Engineer: The target is monomethylamine corrinoid protein 2 (mtmC2) from Methanosarcina mazei: MTNTEIFNKLTNAIVTQDIAGCAKLTQEALDAGISPLDIITKGLSPGMKIIGDKFEAAEIFLPQIMMSGKAMSSAMEILTPELEKTKVEGEEGTGLAITFVAEGDIHDIGHRLVTTMLGANGFDILDLGVDVLNETVIEEAAKRKGQKIILVGSALMTTSMLGQKDLMDRLREENLRDSVKCMFGGAPVSDKWIDEIGADATAENAAEAAKVALNVMK

The starting binder is an antibody Fv: VH: QVQLVESGGGVVQPGRSLRLSCAASGFTFSNYGMHWVRQAPGKGLEWVAVISFSGRYKYSVDSVKGRFTISRDNSKNTLFLQMNSLRAEDTAVYYCARHYDYSAYFDYWGQGTTVTVSS VL: QSVLTQPPSVSAAPGQKVTISCSGSSSNIGKNYVSWYQQLPGTAPKLLIYDNNKRPSGIPDRFSGSKSGTSTTLGITGLQTGDEADYYCGAWDSSLSAWVFGGGTKLTVL

This is the structural model for those sequences.
């Protein structure tokens, strides 16, 4: 079975909510020597993108996206230990990624994927979870002043961009803005908006987010 | 302690309506998906409906589509089931149940409220 | 009839072992993780087993779950009289777009 065939089967397992099949195919891909990162970026993530697009288009409903999320989570239970084994210890330090979501209804799936990709690319992780107030993000950054930190806020679906601006304003007020890098992604956050609020970066997807974060932290 | 307490059951005639409530306490209600599950007298469990954390997304079993509406008020930690056009086959104990993350199981259940639909 | 098939009853003496079977199809148990619920007389269901074989905190290890193909089994060892209850298996069914349960198994401890 070719790697392309394995990736297509993984994608289909996500899209069809085949939880047991997804876990089995993930293990088979590992046994075939496919890297955990390739399994995620070429097999699993395309499936989550498809299911997310279908959900937003009202082609599928809440139970289907929940079960596709379970399929992804089950695969990640297998892959996370393997990613930790291949993680390059950063002697100079890649940095700490503090990840969070202001609204967790369905954006938690993307948040978990972004967090996983950051960890797989050498970041230490502090995952604050969902429904995170800006005050909490500021408190955690303040505790760790002097460390190499990137704040990674996953996209806000229906909330105003004012929450992102408020966070940046509060970081300046607390004299923390120069202590951290700030990245916002998810729904289309424009480069213009990032410049306007004075944040550092955005990305279109979880794999790109990890690469952009590494570049920002160099 | 996690607690779920249902109310609003009763005896009604076919074609009438009832609204069930489930009061939640002991956890951050807005962080969990919620379900209704029913149990007809002397029978097993039947899933009825699910609602997402924010209440924005909902889905129900085919047999109640168009008749039952699940909803929630996160400011009051309360789950609801609006039941319209009730039929005899809707007679059951109705439980609210908590959904754990993306899991395929219900980790906490209320004690139930009884709905009887008879003419 | 229930989508998942369980025997209507099982019995065993205190201290013994019992198993409760649950049979489904490729659209439910075959694709999906299984849960088990205990319903004591006059009470609501309580989660015993999730994700095929995991126990929530507070459930003793004499309760176990397993899954093979389209079937799942609840095992109970060291039976106690307090274990008398109805036991239900549950899973998501992709063909029905619904969570489905077995018809229940009444356990009697004699």
């Amino acid at each position: 079975m070719t790697n392309t065939e394995i990736f297509n089967k993984l994608t289909n397992a996500i899209v069809t909510q085949d939880i047991a099949g997804c876990a089995k195919l993930t293990q088979e891909a590992l046994d075939a020597g496919i890297s955990p990162l390739d399994i995620i970026t070429k097999g699993l993530s395309p499936g989550m993108k498809i299911i997310g697009d279908k959900f937003e288009a009202a082609e599928i409903f809440l139970p289907q996206i929940m079960m596709s999320g379970k399929a992804m989570s089950s695969a990640m239970e297998i892959l996370t230990p393997e990613l930790e084994k291949t993680k390059v210890e950063g002697e100079e330090g890649t940095g700490l990624a503090i990840t969070f979501v202001a609204e967790g209804d369905i954006h938690d799936i993307g948040h978990r994927l972004v967090t996983t990709m950051l960890g797989a690319n050498g970041f230490d992780i502090l995952d604050l979870g969902v429904d995170v107030l800006n005050e909490t993000v500021i408190e955690e950054a303040a505790k760790r002043k002097g460390q190499k930190i990137i704040l990674v806020g996953s996209a806000l679906m229906t909330t105003s961009m004012l929450g992102q601006k408020d966070l940046m304003d509060r970081l300046r007020e607390e004299n923390l803005r120069d202590s951290v890098k700030c990245m916002f992604g998810g729904a289309p956050v424009s480069d213009k908006w990032i410049d306007e609020i004075g944040a550092d970066a955005t990305a279109e997807n979880a794999a790109e987010a990890a690469k952009v974060a590494l570049n920002v932290m160099k | 302690q996690v607690q779920l307490v249902e109310s609003g059951g009763g005896v009604v005639q076919p074609g009438r309506s009832l609204r069930l409530s489930c009061a939640a306490s002991g956890f951050t209600f807005s962080n969990y998906g919620m379900h209704w599950v029913r149990q007809a007298p002397g029978k097993g469990l039947e899933w009825v409906a699910v609602i997402s954390f924010s209440g924005r997304y909902k889905y129900s079993v085919d047999s109640v589509k168009g008749r039952f509406t699940i909803s929630r008020d996160n400011s009051k930690n309360t789950l609801f089931l609006q039941m319209n056009s009730l039929r005899a086959e809707d007679t059951a104990v109705y439980y609210c149940a908590r959904h754990y993350d993306y899991s395929a199981y219900f980790d906490y259940w209320g004690q139930g409220t009884t709905v009887t639909v008879s003419s | 009839q229930s989508v998942l098939t369980q025997p209507p009853s099982v019995s065993a003496a205190p201290g013994q072992k019992v198993t409760i079977s649950c049979s489904g199809s490729s659209s439910n148990i075959g694709k999906n993780y299984v849960s088990w619920y205990q319903q004591l007389p006059g009470t609501a269901p309580k989660l015993l087993i999730y994700d095929n074989n995991k126990r929530p905190s507070g459930i003793p290890d004499r309760f176990s779950g397993s899954k093979s193909g389209t079937s799942t089994t609840l095992g109970i060892t060291g039976l106690q009289t307090g274990d008398e209850a109805d036991y239900y298996c549950g899973a998501w069914d992709s063909s029905l777009s619904a969570w489905v349960f077995g018809g229940g198994t009444k356990l009697t401890v004699l």

How does it sit?

Analyst: The structures and effects here all come from computational prediction, not measurement. Numbering is sequential along each chain, not by an antibody scheme.

Heavy-chain Val50, Tyr57, Tyr59 and His99 join light-chain Trp92 and Trp99 over a hydrophobic patch around target Leu62, Pro63, Met66 and Met67. Heavy-chain CDR-H2 hydrogen-bonds to target Asp105. Salt bridges link heavy-chain Asp101 to target Arg112, and light-chain Asp51 and Lys54 to target Lys70 and Glu77.

Engineer: In the first round, how would the binder fare carrying heavy-chain S30R+S54H and light-chain S35Y?

Analyst: Likely on par with the start, which remains the current lead. Heavy-chain Ser54 and its neighbours lose their hydrogen bonds to target Asp105, while His54 rests against target Gly104 and Asp131, perhaps an even trade. Heavy-chain Arg30 only grazes the target, and light-chain position 35 makes no steady contact either way.

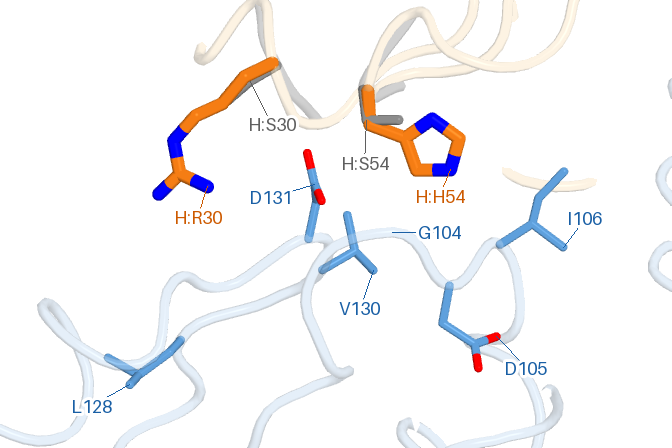
Heavy-chain S30R+S54H near target Gly104, Asp105 and Asp131, with the old binder laid onto the new pose, old side chains gray, new ones orange and target residues blue. Only one of the repeated predictions is pictured each time, with dashes for its possible hydrogen bonds; the text follows the consensus of the predictions, so the two can differ.

Engineer: Which direction does affinity move with heavy-chain Y100P+D101E+A104G?

Analyst: Sharply downward, in the prediction, so these are dropped. Beforehand, heavy-chain Asp101 pairs with target Arg112, Ala104 brushes target Met67, and Tyr100 has no stable contact. The mutant cannot be placed reliably, so its contacts are unknown. Proline restricts a backbone and glycine loosens it, so CDR-H3 may change shape, but no single mutation can be blamed.

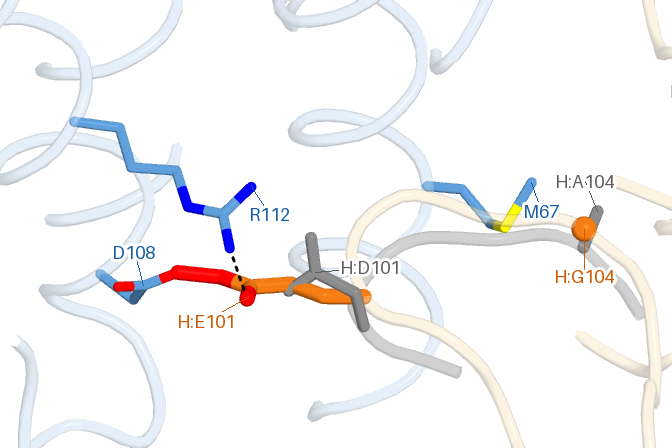
Heavy-chain D101E+A104G with target Met67, Asp108 and Arg112.

Engineer: How would heavy-chain G33A+A104G change engagement?

Analyst: Predicted engagement is unchanged, and the current lead stays. Heavy-chain Ala33 adds a methyl that just reaches target Met66, while Gly104 skims target Met67 as alanine does. That glycine alone therefore seems unlikely to explain the previous drop.

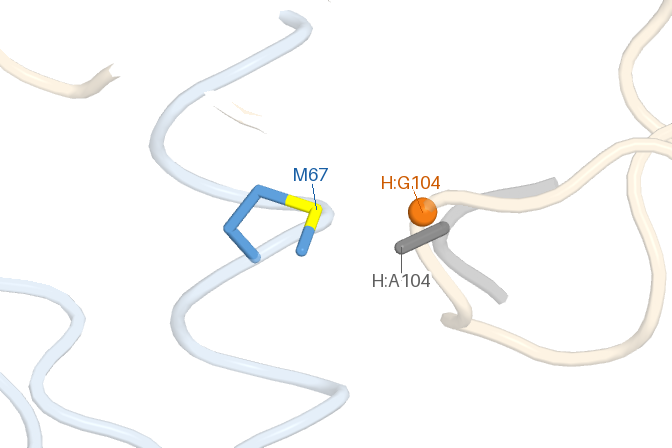
Heavy-chain A104G beside target Met67.

Engineer: What would you expect from heavy-chain S30R+G33A+S54H+H99Y?

Analyst: Expect stronger binding, probably; this becomes the current lead. Where heavy-chain His99 lies against target Met66, Tyr99 covers Met67 too, and a larger aromatic ring plausibly suits these flexible, nonpolar side chains. Heavy-chain Arg30 and His54 hydrogen-bond to the target backbone at Val130 and Gly104, Ala33 grazes target Met66, and the bonds to target Asp105 go. Only H99Y is new to this round, but it may depend on its companions.

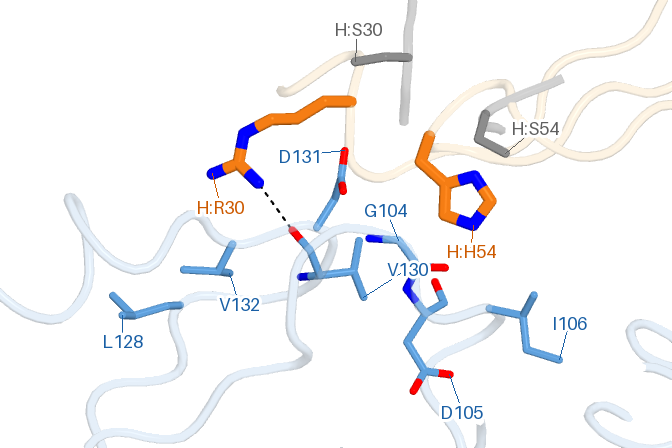
Heavy-chain S30R+S54H near target Gly104, Asp105 and Val130.

Engineer: Were the binder to carry heavy-chain F53Y+H54S, how would it compare?

Analyst: Likely level with the current lead, which stands. Heavy-chain position 53 gives up packing against target Ile106, Val130 and Asp131, position 54 leaves target Gly104, and both now hydrogen-bond to target Asp105. The loop seems to have comparable polar and packing arrangements.

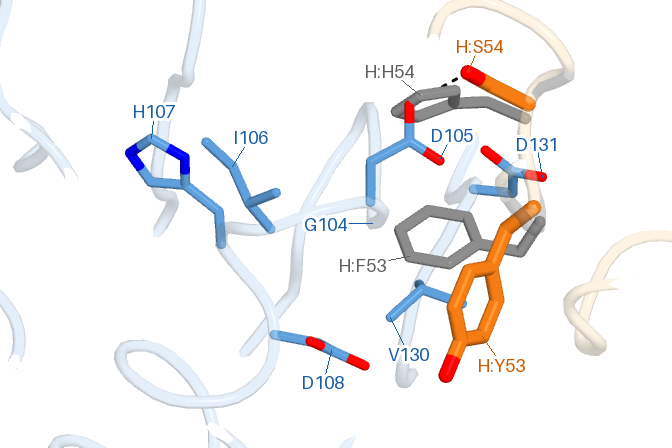
Heavy-chain F53Y+H54S among target Gly104, Asp105, Ile106 and Asp131.

Engineer: Where does affinity go with heavy-chain N31S+H54S and light-chain S35Y?

Analyst: Nowhere, as computed, so nothing is kept. Heavy-chain Ser31 loses asparagine's contact with target Val130, while Ser54 again exchanges target Gly104 for Asp105. Light-chain Tyr35 finds no lasting partner on the target.

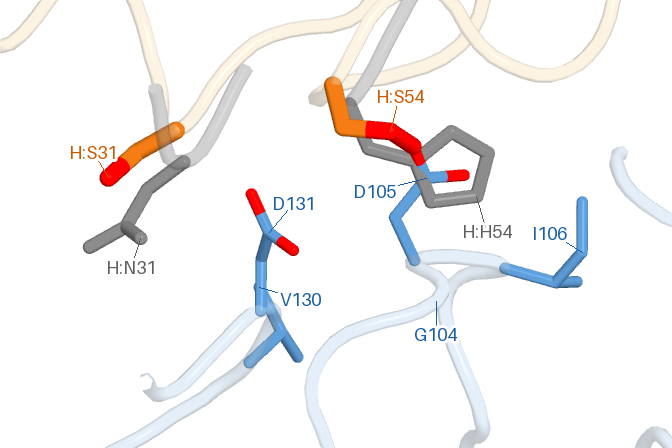
Heavy-chain N31S+H54S near target Gly104, Asp105 and Val130.

Engineer: What do heavy-chain R30S+N31S and light-chain S35Y do to engagement?

Analyst: They leave modelled engagement about the same and are set aside. The shorter heavy-chain serines lose the hydrogen bond and packing at target Val130. Heavy-chain His54 and Arg56 gain hydrogen bonds to the target's Ile106 backbone and Thr159, which may compensate.

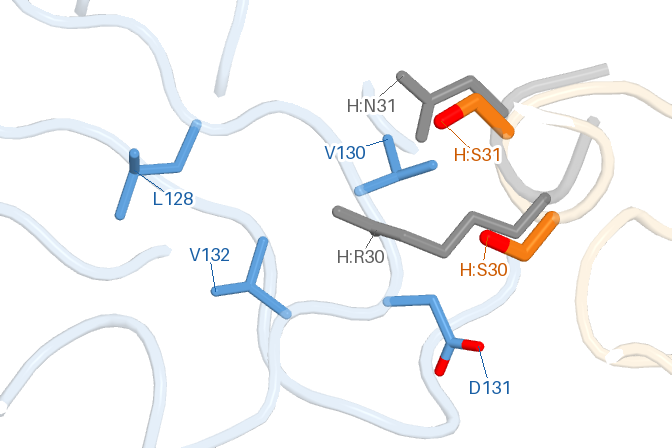
Heavy-chain R30S+N31S beside target Val130 and Asp131.

Engineer: What should I expect with heavy-chain N31S+Y105A?

Analyst: Stronger binding is predicted, and both mutations join the current lead. Heavy-chain position 31 lets go of target Val130, and position 105 has no steady contact before or after, so their own contacts don't explain it. Elsewhere, heavy-chain Ala104 settles against target Lys70, light-chain Lys31 bonds to the target's Thr16 backbone, and light-chain Tyr33 meets target Ala20. Removing a bulky ring may let the loops reseat, though neither mutation is tried alone.

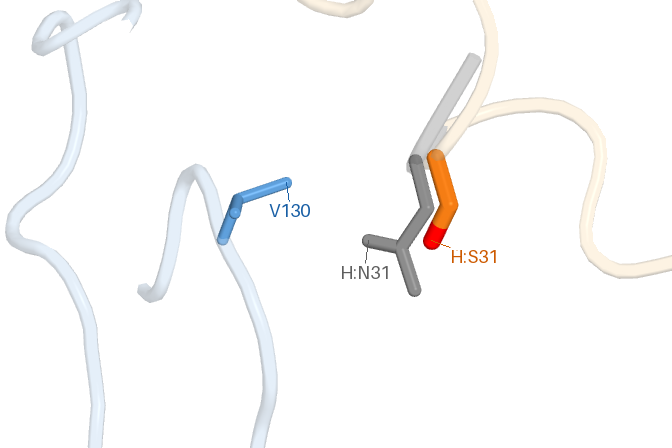
Heavy-chain N31S beside target Val130.

Engineer: How would a binder with heavy-chain A33V+Y108V and light-chain W92Y fare?

Analyst: Probably on par, so the current lead holds. Heavy-chain Val33 packs against target Met66, which alanine hardly reaches. Light-chain Tyr92 keeps tryptophan's contacts with target Pro63 and Met67 and adds a hydrogen bond to target Gln64. Heavy-chain position 108 stays off the interface. Losses elsewhere, including the bond to target Thr16, may offset the gains.

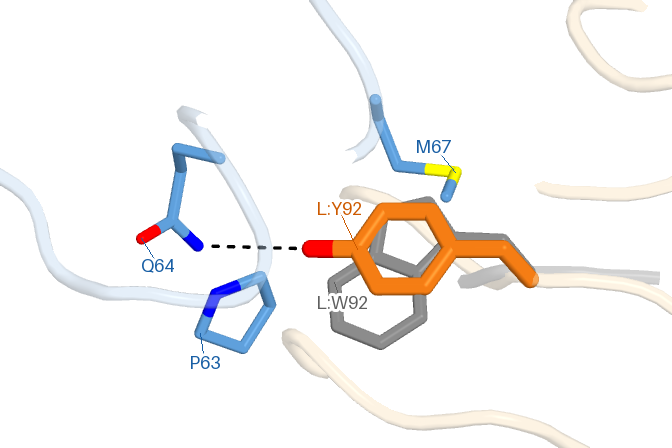
Light-chain W92Y with target Pro63, Gln64 and Met67.

Engineer: Which way does affinity move with light-chain G90Q+W92Y?

Analyst: Predicted affinity stays put, as does the current lead. Light-chain Tyr92 again bonds to target Gln64, while position 90 has no consistent target contact as glycine or glutamine. Heavy-chain Tyr57 and Tyr102 lose packing against target Ile106 and Arg112. An added hydrogen bond need not improve the whole interface.

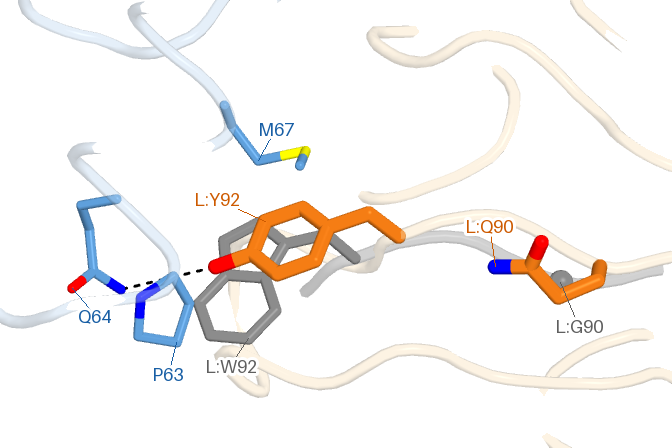
Light-chain G90Q+W92Y with target Pro63, Gln64 and Met67.

Engineer: How would heavy-chain A33V and light-chain S35Y+W92Y alter engagement?

Analyst: Computed engagement is essentially unchanged, so none carries forward. Heavy-chain Val33 and light-chain Tyr92 repeat their gains at target Met66 and Gln64, and light-chain Tyr35 remains uninvolved. Meanwhile, heavy-chain Ser52 slips off target Leu62 and light-chain Tyr33 off target Ala20.

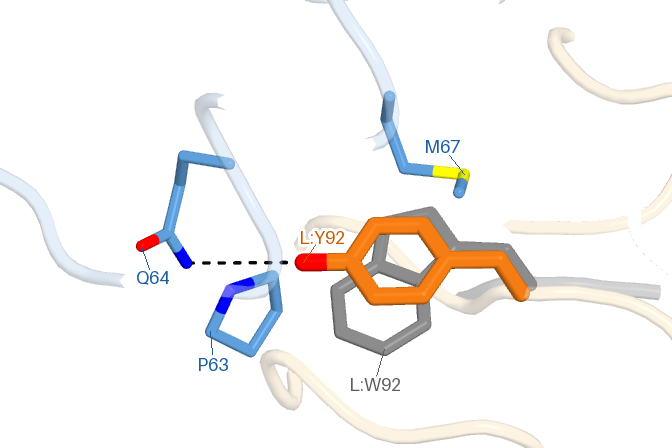
Light-chain W92Y beside target Pro63, Gln64 and Met67.

Engineer: What would you expect of heavy-chain Y102Q alone?

Analyst: Expect roughly unchanged binding; the tyrosine stays. Heavy-chain Tyr102 lies against target Ser73 and Arg112 and hydrogen-bonds to target Asp108 and Arg112. Glutamine loses all that, retaining only the backbone bond to target Lys70. The ring may matter less than its contacts suggest, or a new salt bridge from heavy-chain Arg30 to target Asp131 may compensate.

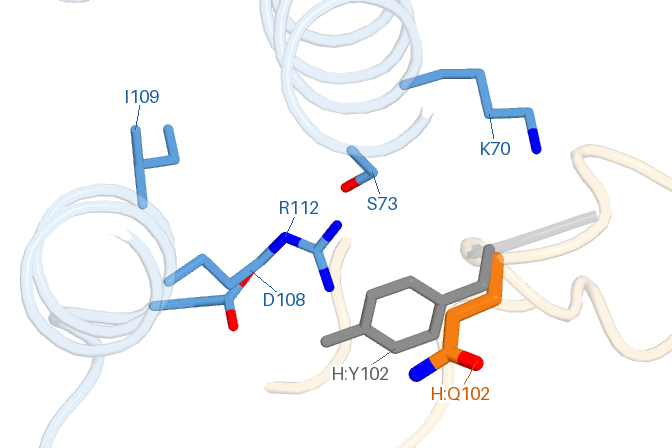
Heavy-chain Y102Q among target Lys70, Ser73, Asp108 and Arg112.

Engineer: Were it to carry heavy-chain R30S+A33V, how would it do?

Analyst: Likely no different from the current lead, which is retained. Heavy-chain Ser30 hydrogen-bonds to target Asp131, which arginine only brushes, and Val33 again fills in against target Met66. Heavy-chain Phe53 loses target Val130 and Asp131, possibly cancelling the benefit.

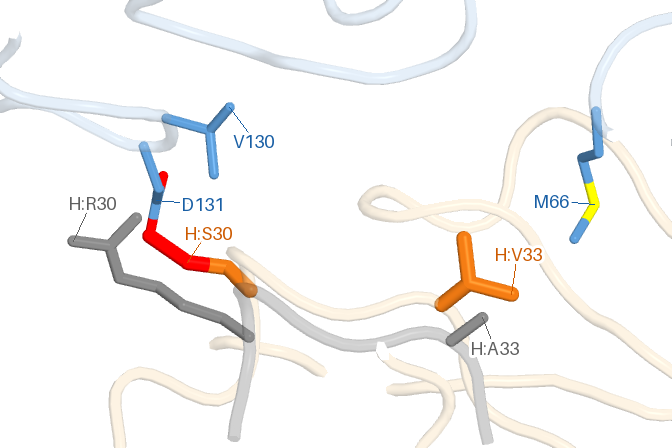
Heavy-chain R30S+A33V with target Met66, Val130 and Asp131.

Engineer: Which direction does affinity take with heavy-chain R30S+A33V and light-chain G90Q+W92Y?

Analyst: Slightly upward, by prediction, making this the current lead. Heavy-chain Val33 adds packing against target Met66, and light-chain Tyr92 adds its bond to target Gln64. Neither heavy-chain Ser30 nor light-chain Gln90 holds a target contact. Each pair is neutral separately, so small effects may add up, although the contacts don't show why this combination differs.

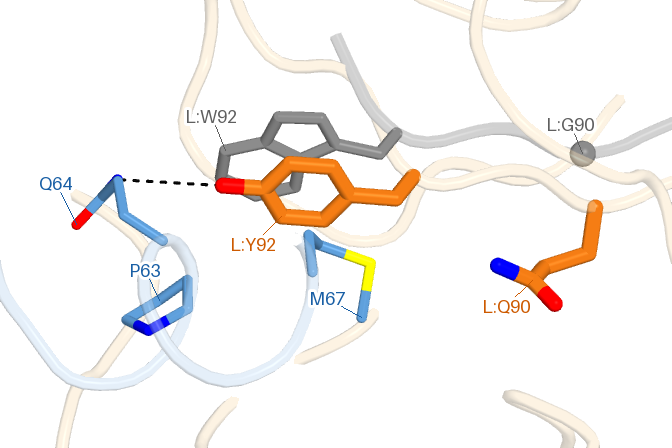
Light-chain G90Q+W92Y near target Pro63, Gln64 and Met67.

Engineer: Which design is best overall?

Analyst: The one from that round: VH: QVQLVESGGGVVQPGRSLRLSCAASGFTFSSYVMHWVRQAPGKGLEWVAVISFHGRYKYSVDSVKGRFTISRDNSKNTLFLQMNSLRAEDTAVYYCARYYDYSAAFDYWGQGTTVTVSS VL: QSVLTQPPSVSAAPGQKVTISCSGSSSNIGKNYVSWYQQLPGTAPKLLIYDNNKRPSGIPDRFSGSKSGTSTTLGITGLQTGDEADYYCQAYDSSLSAWVFGGGTKLTVL

It carries heavy-chain N31S+G33V+S54H+H99Y+Y105A and light-chain G90Q+W92Y. It is predicted to be far better than the start, with moderate confidence in the modelled interface.

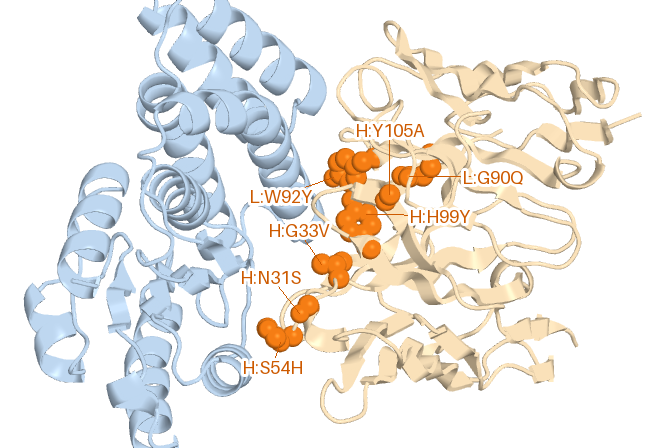
The whole final complex, with the target pale blue, the binder pale orange and side chains that differ from the start as orange spheres.

Engineer: What does this target want from a binder?

Analyst: The predictions favor aromatic and compact nonpolar side chains over target Leu62, Pro63, Met66 and Met67, supplied by heavy-chain Val33, Val50, Tyr57, Tyr59 and Tyr99 and light-chain Tyr92 and Trp99. Around that patch they favor polar partners: light-chain Tyr92 and Ser97 for target Gln64, and light-chain Asp51 and Lys54 for target Lys70 and Glu77. Light-chain Lys31 and Tyr33 hold the region around target Ile19. Many of these positions are never varied, so their roles rest on modelled contacts alone.

A small residue at heavy-chain 105 is favored, at least alongside Ser31. Heavy-chain positions 30, 53, 54 and 102 tolerate the alternatives tried, and bonds to target Asp105 appear optional. The predictions give no reason to add light-chain Tyr35, and they argue against heavy-chain Y100P+D101E+A104G, which may distort CDR-H3.